# Swapping antibody side chains against a heptose bisphosphate phosphatase

The surface covered by this antibody Fv comprised one face of a helix, a neighbouring strand and the loops beside them, mixing charged side chains with hydrophobic patches. It belonged to D,D-heptose 1,7-bisphosphate phosphatase from Bacteroidota, possibly just one domain of the enzyme. All structures and binding outcomes here came from computation, with nothing measured.

Target sequence: MRPVLFIDRDGVVLQEPPTDFQIDSISKTSFVKGSISALAQIASSFDYYKVMVTNQDGLGTDSYPEETFFPFHNLMLRTLEGEGFVFDEMIIDRTFASENQPTRKPGTALLQHFFNTAQFDLTRSFVIGDRWSDIQLAKNLGCKAI

Starting design: VH: DVQLQESGPGLVKPSQSLSLTCSVTGYSINKYDTWNWIRQFPGNKLEWMGYIYYPTGIGYNPSLKNRVSITRDTSKNQFFLKLNSVTAEDTARYYCTRYEYNDRYWGQGTLVTVSA VL: DIVMTQSQKFMSTSVGDRVSITCKASQNIKGFLAWYQQKPGQSPKLLIYSASNRHTGVPDRFTGSGSGTDFTLTINNMKSEDLADYFCQQGLSLPYTFGAGTKLELK

Modelled complex:
């Protein structure tokens, strides 16, 4: 059984923009200090199943077009891959917070395949995030928070 | 150069499932692009059906009402379309595409006819 | 869904002409508009992305303009190889949607 590392994007890998919380251009963000080297070390030193879990309000709607999201998101992924880190899964909730959908963190509707399985050991797993929703997600998954 | 080629049965009976394969050469589908299916009806109307995105991302046209699924096999560098419960209205030329911000790569398209 | 309207299904033209093909969106799509060319028996080919940016290898006689709801593809000095169907496509929101196409024909 393999431990899982659940990693938030904004505030963990990429700095959030100060105004609208959308990373829709290169000029709005940079990597969080030390995140590239830390993730690279995790990938080289441990055998986690690595999962990105991120809330991206309105992605694919007129408020957050995919054509503005993917260029920098993909640059981030290529940068991490160049240092030896790849995600095994990527879980993106697109709903607005006001919709109160169970797919949005701390809800686990998109994560049900991690429960009650011989493949994953949630008791040895971690959620890495910078918000209350990430701490609550860890509780809801039955794993630890960092 | 990136090349995409569609393959699959050209004739499907109503109520059955349509299954197509997109074979990609010159580029790995295990990259950070969306890999899409688009169909063109008689009369030239184009409809975006959905995509698969590395590693597990999916986006589907709501008009297909969960009839569509898109999957991939990275070891074969292929991705797949399945469309369930087809009718004659699903008769179209089906294209697979690689969609980038400033670029689009299209296969040749394969005609699928839904007929008794 | 955003409806993309190309009001002219057919346009008659001659070699050397300036041709303008229009596309109207049912709501503001800002600059998220692509143009495609489709020749008989071929798949669509990207001409213009982001309303006005020519795709690599597209001749400079093709220009895209417009924003918001009204968009135009202009072909200056029309050539016989430009006889094709032309489609617009909005990239603002899912599902992506296309115009019904405009076919250029010789007079």
């Amino acid at each position: 059984m393999r431990p899982v590392l659940f990693i938030d994007r904004d505030g963990v890998v990429l700095q959030e923009p100060p105004t609208d919380f959308q990373i829709d251009s290169i000029s709005k963000t940079s990597f969080v200090k030390g995140s590239i080297s830390a993730l690279a070390q995790i990938a080289s030193s441990f055998d986690y199943y690595k999962v990105m879990v991120t809330n991206q309000d309105g992605l694919g709607t007129d408020s957050y077009p995919e054509e503005t999201f993917f260029p920098f998101h993909n640059l981030m992924l290529r940068t991490l891959e160049g240092e030896g880190f790849v995600f095994d899964e990527m879980i993106i909730d697109r709903t607005f917070a006001s919709e109160n959908q169970p797919t949005r963190k701390p809800g686990t509707a998109l994560l049900q395949h991690f429960f009650n399985t011989a493949q994953f050991d949630l008791t040895r797993s971690f959620v890495i995030g910078d918000r209350w929703s990430d701490i609550q997600l860890a509780k809801n998954l039955g794993c630890k928070a960092i | 150069d990136v090349q995409l080629q569609e393959s699959g049965p050209g004739l499907v009976k109503p109520s059955q499932s349509l299954s197509l394969t997109c074979s990609v050469t010159g580029y790995s589908i295990n990259k950070y692009d969306t890999w899409n299916w688009i169909r063109q009806f008689p009369g030239n109307k184009l409809e975006w059906m959905g995509y698969i995105y590395y590693p597990t991302g999916i986006g589907y046209n709501p008009s297909l009402k969960n009839r569509v699924s898109i999957t991939r096999d990275t070891s074969k560098n292929q991705f797949f379309l399945k469309l369930n419960s087809v009718t004659a209205e699903d008769t179209a030329r089906y294209y697979c595409t690689r969609y980038e911000y400033n670029d689009r790569y299209w296969g040749q398209g394969t005609l699928v006819t839904v007929s008794a | 869904d955003i409806v993309m309207t190309q009001s002219q299904k057919f346009m008659s033209t001659s070699v050397g002409d300036r041709v303008s093909i229009t596309c109207k969106a049912s709501q503001n799509i800002k600059g998220f508009l692509a143009w495609y060319q489709q020749k008989p028996g071929q798949s669509p080919k990207l001409l213009i992305y982001s309303a006005s940016n020519r795709h690599t290898g597209v001749p400079d006689r093709f220009t895209g303009s417009g924003s918001g709801t009204d968009f135009t593809l202009t072909i200056n000095n029309m050539k016989s190889e430009d006889l094709a169907d032309y489609f617009c496509q909005q990239g603002l929101s899912l599902p992506y949607t296309f115009g019904a196409g405009t076919k250029l024909e010789l007079k």

Numbering runs sequentially along each chain, following no antibody scheme. Binder residues are labelled heavy or light, and unlabelled residues are the target's. Each trial altered the parent, meaning the best design up to that point.

## Trial 1: heavy Y51A

Heavy Tyr51, in CDR-H2, lay against Glu66 and hydrogen-bonded to it and Arg94. In predicted binding, the parent had a large advantage over Y51A. The variant could not be placed reliably, perhaps because alanine offered neither the ring nor the hydroxyl that had bridged those charged residues.

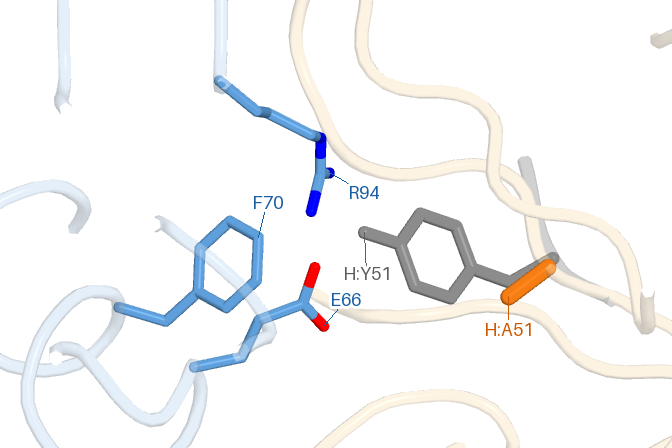
Heavy Y51A laid onto the parent's pose by Glu66, Phe70 and Arg94, with the old side chain gray, the new one orange and target residues blue. Here and below, any dashes link polar atoms that lie close in one sampled model; the text goes by what most predictions agree on, which may be fewer bonds.

## Trial 2: heavy Y32F + Y53I

Heavy Tyr32, in CDR-H1, rested on Asn74, Leu77 and Arg78, hydrogen-bonding to Glu81 and, through its backbone, to Asn74. Heavy Tyr53, in CDR-H2, touched Phe70 and His73 and hydrogen-bonded to Asn74. Versus the parent, the variant was predicted to be a far weaker binder. No dependable pose emerged, and neither swap could be blamed individually.

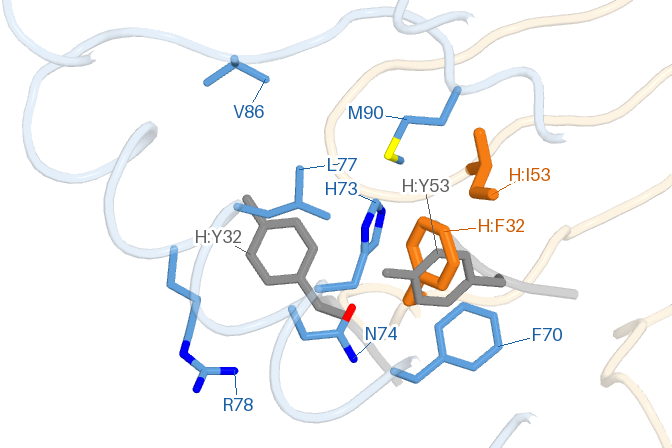
Heavy Y32F + Y53I near Phe70, His73, Asn74, Leu77 and Arg78.

## Trial 3: heavy Y53T

This swap changed only heavy Tyr53, the neighbour of Phe70, His73 and Asn74. Applied to the parent, it strongly disfavored modelled binding. The pose was again uncertain. Threonine kept a hydroxyl, but was probably too short to replace the ring against the helix.

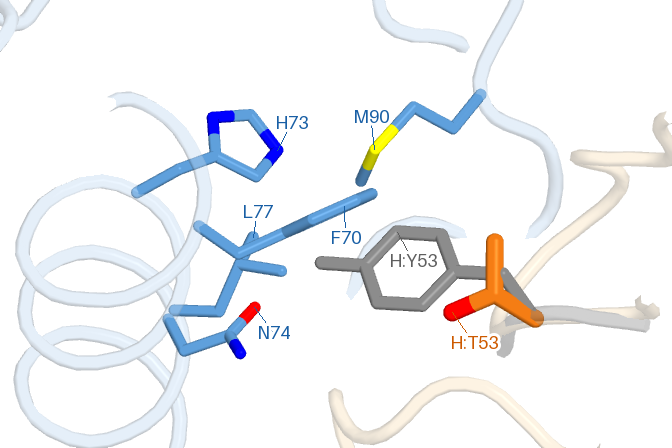
Heavy Y53T laid onto the parent's pose beside Phe70, His73 and Asn74.

## Trial 4: heavy P55A + light F32Y

Heavy Pro55, in CDR-H2, touched Asp88, Glu89 and Met90, while light Phe32, in CDR-L1, covered Pro65, Glu67 and Thr68. The binder bearing both swaps was expected to stick better than the parent, and replaced it.

Light Tyr32 kept the same partners, and heavy Ala55 made no lasting contact. However, heavy Tyr53 reached Met90 and Ile92, and heavy Tyr54 reached Leu77. Removing proline may have let the loop resettle, though this trial could not separate the swaps.

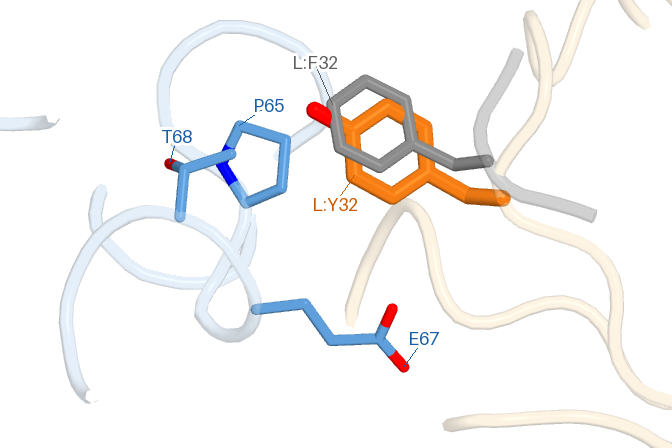
Light F32Y beside Pro65, Glu67 and Thr68.

## Trial 5: heavy G57V

Heavy Gly57, in CDR-H2, had no consistent target partner. Against the parent, the predicted advantage went to G57V, which was carried forward. Valine settled on Met90 and Ile92, while the previous trial's new contacts from heavy Tyr53 and Tyr54 disappeared. A small branched side chain probably covered this hydrophobic stretch of strand more effectively.

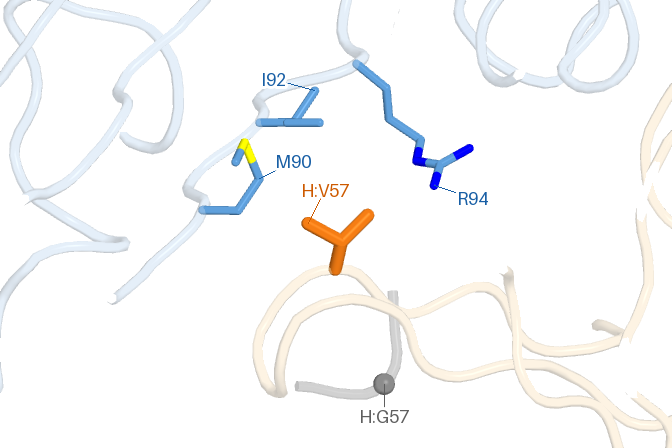
Heavy G57V by Met90, Ile92 and Arg94, with the old binder laid onto the new pose.

## Trial 6: heavy Y32A

Heavy Tyr32 stretched along the helix from Asn74 to Glu81. The Y32A variant was computed to bind far more weakly than the parent. Alanine kept the backbone bond to Asn74 and still touched Leu77, but lost Arg78 and Glu81. The position apparently needed a large side chain.

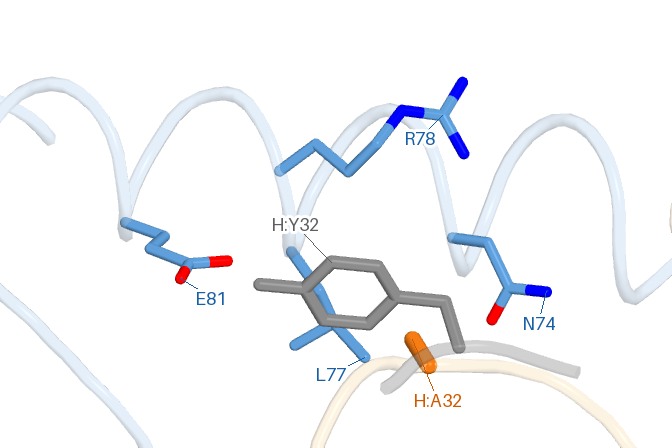
Heavy Y32A facing Asn74, Leu77, Arg78 and Glu81.

## Trial 7: light Y32F

Light Tyr32 now lay on Pro65 and Glu67 and hydrogen-bonded to Thr68. Reverting it was essentially neutral for predicted binding, so the parent stayed. Phenylalanine touched all three residues, suggesting that the hydroxyl was dispensable. This pointed to heavy P55A as the likelier source of the gain in trial 4, although the background had since changed.

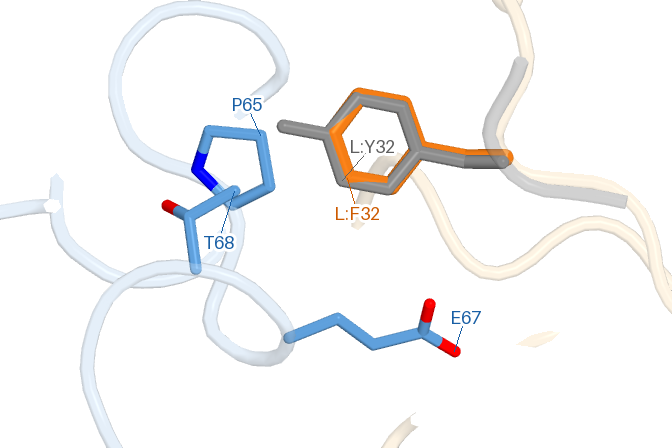
Light Y32F next to Pro65, Glu67 and Thr68.

## Trial 8: heavy Y32S + light Q89H

Heavy Tyr32 spanned Asn74, Leu77, Arg78 and Glu81, whereas light Gln89, in CDR-L3, had no regular target contact. The variant was modelled as sticking worse than the parent. Heavy Ser32 retained only Asn74, and light His89 engaged nothing steadily. Losing the ring was the likely cause, but the contacts did not explain why the setback was milder than with alanine.

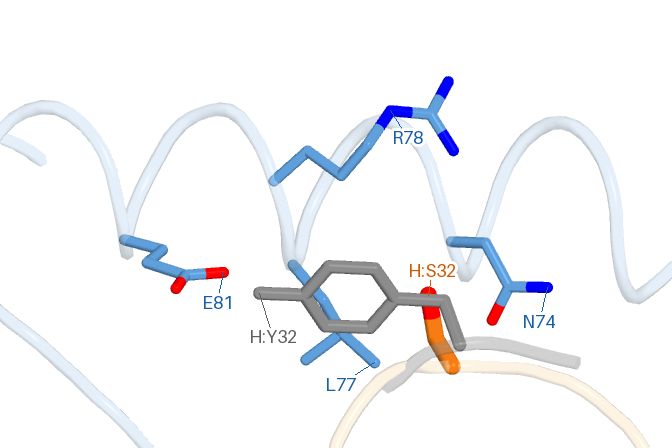
Heavy Y32S opposite Asn74, Leu77, Arg78 and Glu81.

## Trial 9: heavy Y54L + V57K

In CDR-H2, heavy Tyr54 touched Phe87, Glu89 and Met90, and heavy Val57 covered Met90 and Ile92. The predicted comparison favored the parent by a wide margin. Heavy Leu54 kept only Met90, while heavy Lys57 touched Ile92 and brought positive charge near Arg94. The salt bridge from heavy Arg104 to Glu67 also vanished. Reduced packing and charge repulsion could both have contributed.

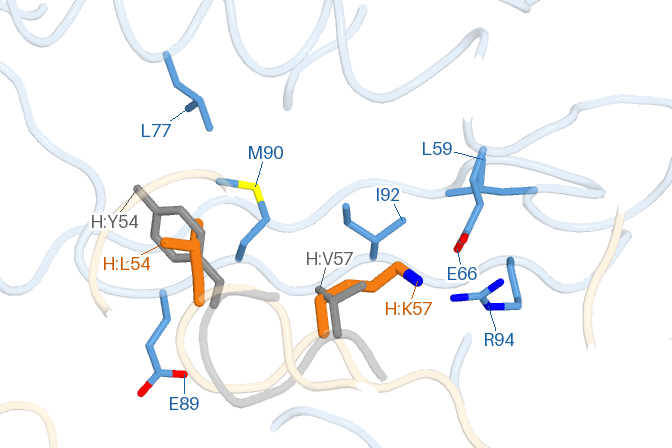
Heavy Y54L + V57K near Glu89, Met90, Ile92 and Arg94.

## Trial 10: heavy Y51F

Heavy Tyr51 hydrogen-bonded to Glu66 and Arg94, with its ring against Glu66 and Phe70. Versus the parent, Y51F was expected to be a much weaker binder. Phenylalanine preserved the packing but lost both hydrogen bonds. Removing a single oxygen thus seemed to leave two charged residues without an important partner.

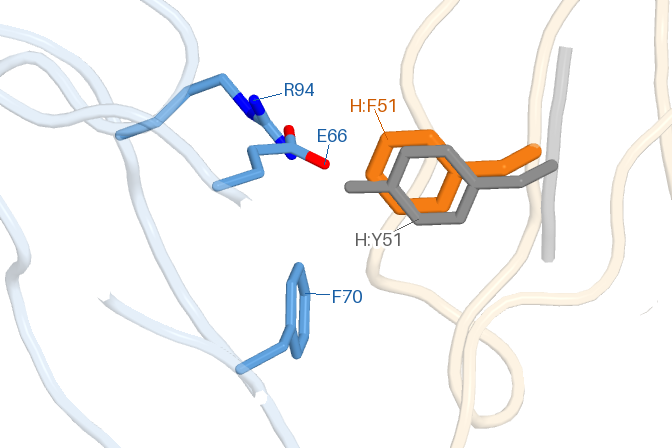
Heavy Y51F among Glu66, Phe70 and Arg94.

## Trial 11: light L94M

Light Leu94, in CDR-L3, touched Gly60 and Glu66 and shared a backbone-to-backbone hydrogen bond with Gly60. The swap left computed binding about level, and the parent was kept. Methionine leaned toward Arg94 instead but preserved the backbone bond, so one flexible hydrophobic side chain apparently stood in for another.

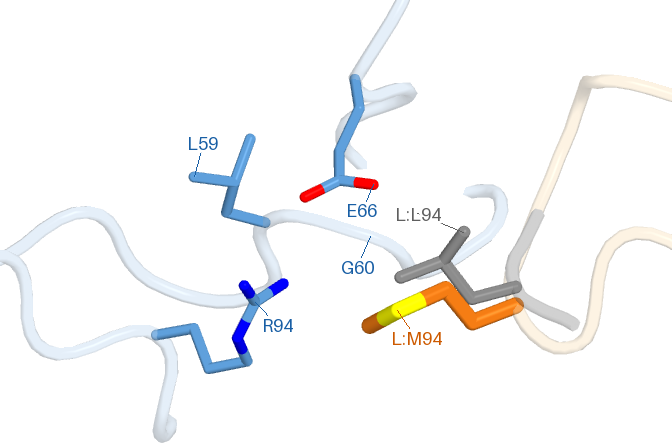
Light L94M by Gly60, Glu66 and Arg94.

## Trial 12: heavy K31R + Y101V

Heavy Lys31, in CDR-H1, formed a salt bridge with Glu81, and heavy Tyr101, in CDR-H3, rested on Glu67 and Pro71. The variant was predicted to stick about as well as the parent, which remained. Heavy Arg31 kept the bridge and added Val86, while heavy Val101 gave up Pro71. Either both swaps were tolerated or their effects cancelled.

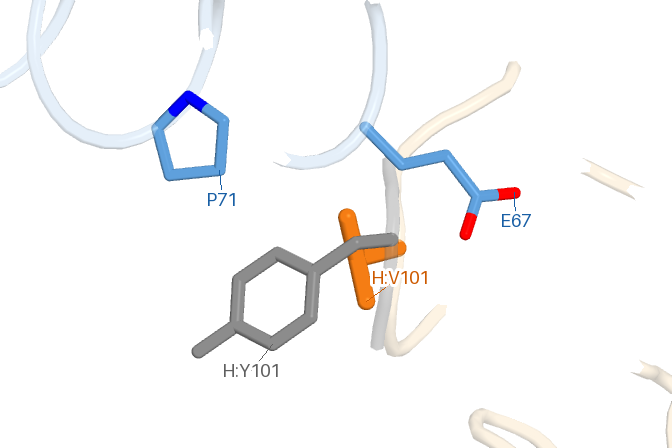
Heavy Y101V beside Glu67 and Pro71.

## Trial 13: heavy G59I

Heavy Gly59, in CDR-H2, made no sustained contact with the target. In modelled binding, G59I had the advantage and became the parent. Isoleucine lay against Arg94, plausibly using the hydrocarbon stretch of the arginine side chain. That seemed to outweigh a few contacts lost elsewhere.

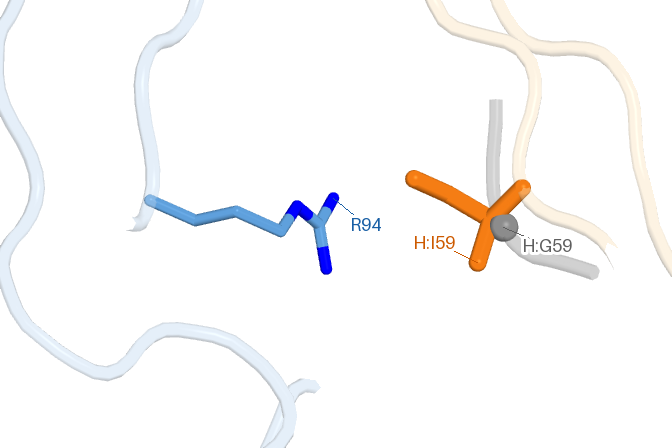
Heavy G59I alongside Arg94.

## Trial 14: heavy Y53D + Y54F

Heavy Tyr53 touched Phe70 and hydrogen-bonded to Asn74, and heavy Tyr54 lay on Leu77, Glu89 and Met90. Beside the parent, the variant was computed to be a far weaker binder. It had no trustworthy pose. Given trial 3, a short, charged aspartate against Phe70 was the likelier culprit, though Y54F was never tested alone.

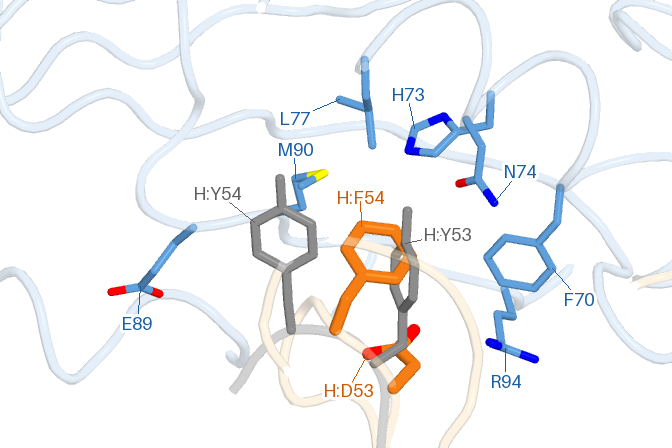
Heavy Y53D + Y54F near Phe70, Asn74, Leu77, Glu89 and Met90.

## Trial 15: heavy Y32F + light L92I

Heavy Tyr32 lay along Asn74, Leu77 and Arg78 and hydrogen-bonded to Glu81, while light Leu92, in CDR-L3, touched Asp62 and Pro65. Together the swaps were roughly neutral for predicted binding, and neither was adopted. Both replacements kept their neighbours, although heavy Phe32 could no longer hydrogen-bond to Glu81. The ring evidently mattered more than the hydroxyl here, making heavy Y53I the main suspect in trial 2.

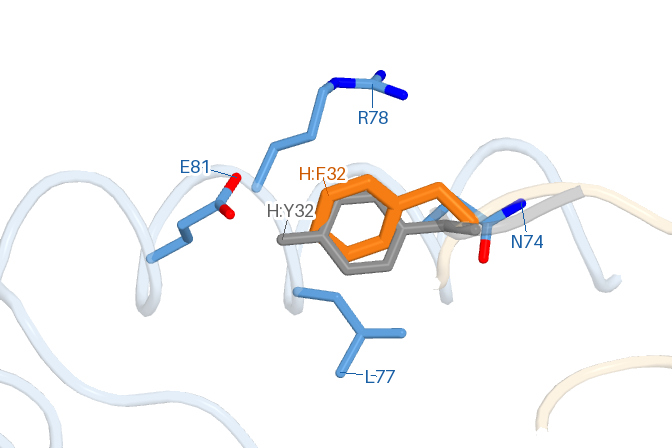
Heavy Y32F along Asn74, Leu77, Arg78 and Glu81.

## Trial 16: light L94F

Light Leu94 sat against Gly60 and Glu66, bonded to the Gly60 backbone. The binder bearing L94F was expected to stick worse than the parent. Phenylalanine kept those contacts and added Arg94, but heavy Tyr99 and Tyr101 lost their packing on Glu67. The rigid ring may have nudged the Fv out of position.

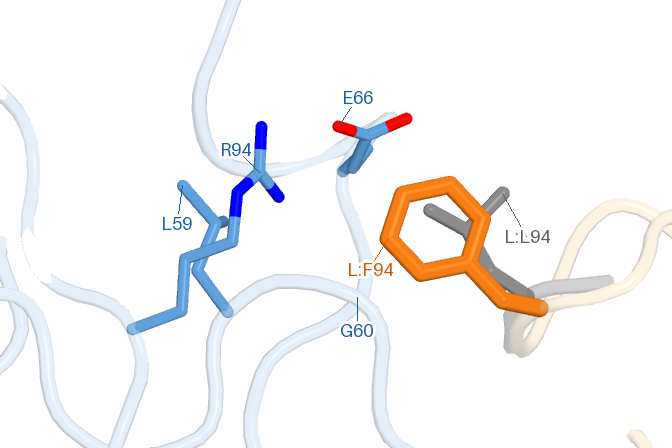
Light L94F near Gly60, Glu66 and Arg94.

## Trial 17: heavy Y51K

Heavy Tyr51 linked Glu66 and Arg94 and touched Phe70. Against Y51K, the parent held the predicted advantage. Lysine formed a salt bridge with Glu66 but lost Arg94 and Phe70. Satisfying Glu66 may explain why the loss was smaller than with alanine or phenylalanine.

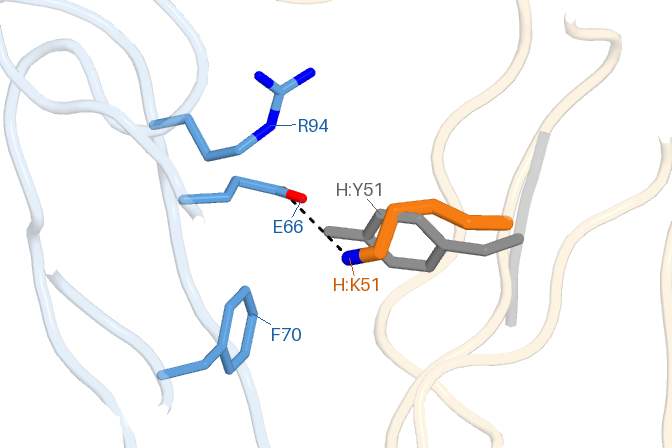
Heavy Y51K facing Glu66, Phe70 and Arg94.

## The final design

The best design came from trial 13 and carried heavy P55A + G57V + G59I with light F32Y. Its interface was modelled with confidence, and its predicted binding was far better than the starting design's.

Final design: VH: DVQLQESGPGLVKPSQSLSLTCSVTGYSINKYDTWNWIRQFPGNKLEWMGYIYYATVIIYNPSLKNRVSITRDTSKNQFFLKLNSVTAEDTARYYCTRYEYNDRYWGQGTLVTVSA VL: DIVMTQSQKFMSTSVGDRVSITCKASQNIKGYLAWYQQKPGQSPKLLIYSASNRHTGVPDRFTGSGSGTDFTLTINNMKSEDLADYFCQQGLSLPYTFGAGTKLELK

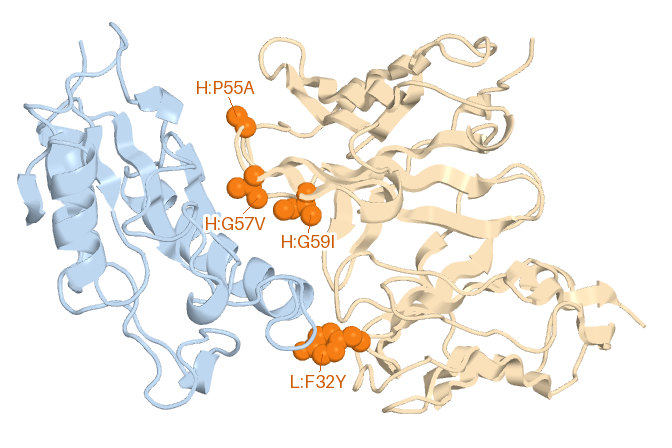
The whole final complex, with the target pale blue, the binder pale orange and side chains that differ from the start as orange spheres.

## What this target wants from a binder

The predictions favored three aromatic anchors on the heavy chain. Position 51 needed tyrosine, with its hydroxyl between Glu66 and Arg94. Position 53 preferred tyrosine against Phe70 and Asn74, though no other ring was tried. Position 32 needed a ring along Asn74, Leu77 and Arg78, with the hydroxyl apparently optional.

Predicted gains came from replacing glycines with branched hydrophobic residues: heavy Val57 over Met90 and Ile92, and heavy Ile59 against Arg94. Alanine at heavy 55 probably helped too. Light 32 accepted phenylalanine or tyrosine, and light 94 leucine or methionine. Heavy Tyr99 and Arg104 supplied polar partners for Glu67 but were never varied.

The predictions argued against shrinking the anchors, removing the heavy Tyr51 hydroxyl or putting phenylalanine at light 94. Less certainly, since the swaps came together, they also disfavored trimming heavy Tyr54 and placing lysine at heavy 57, close to Arg94.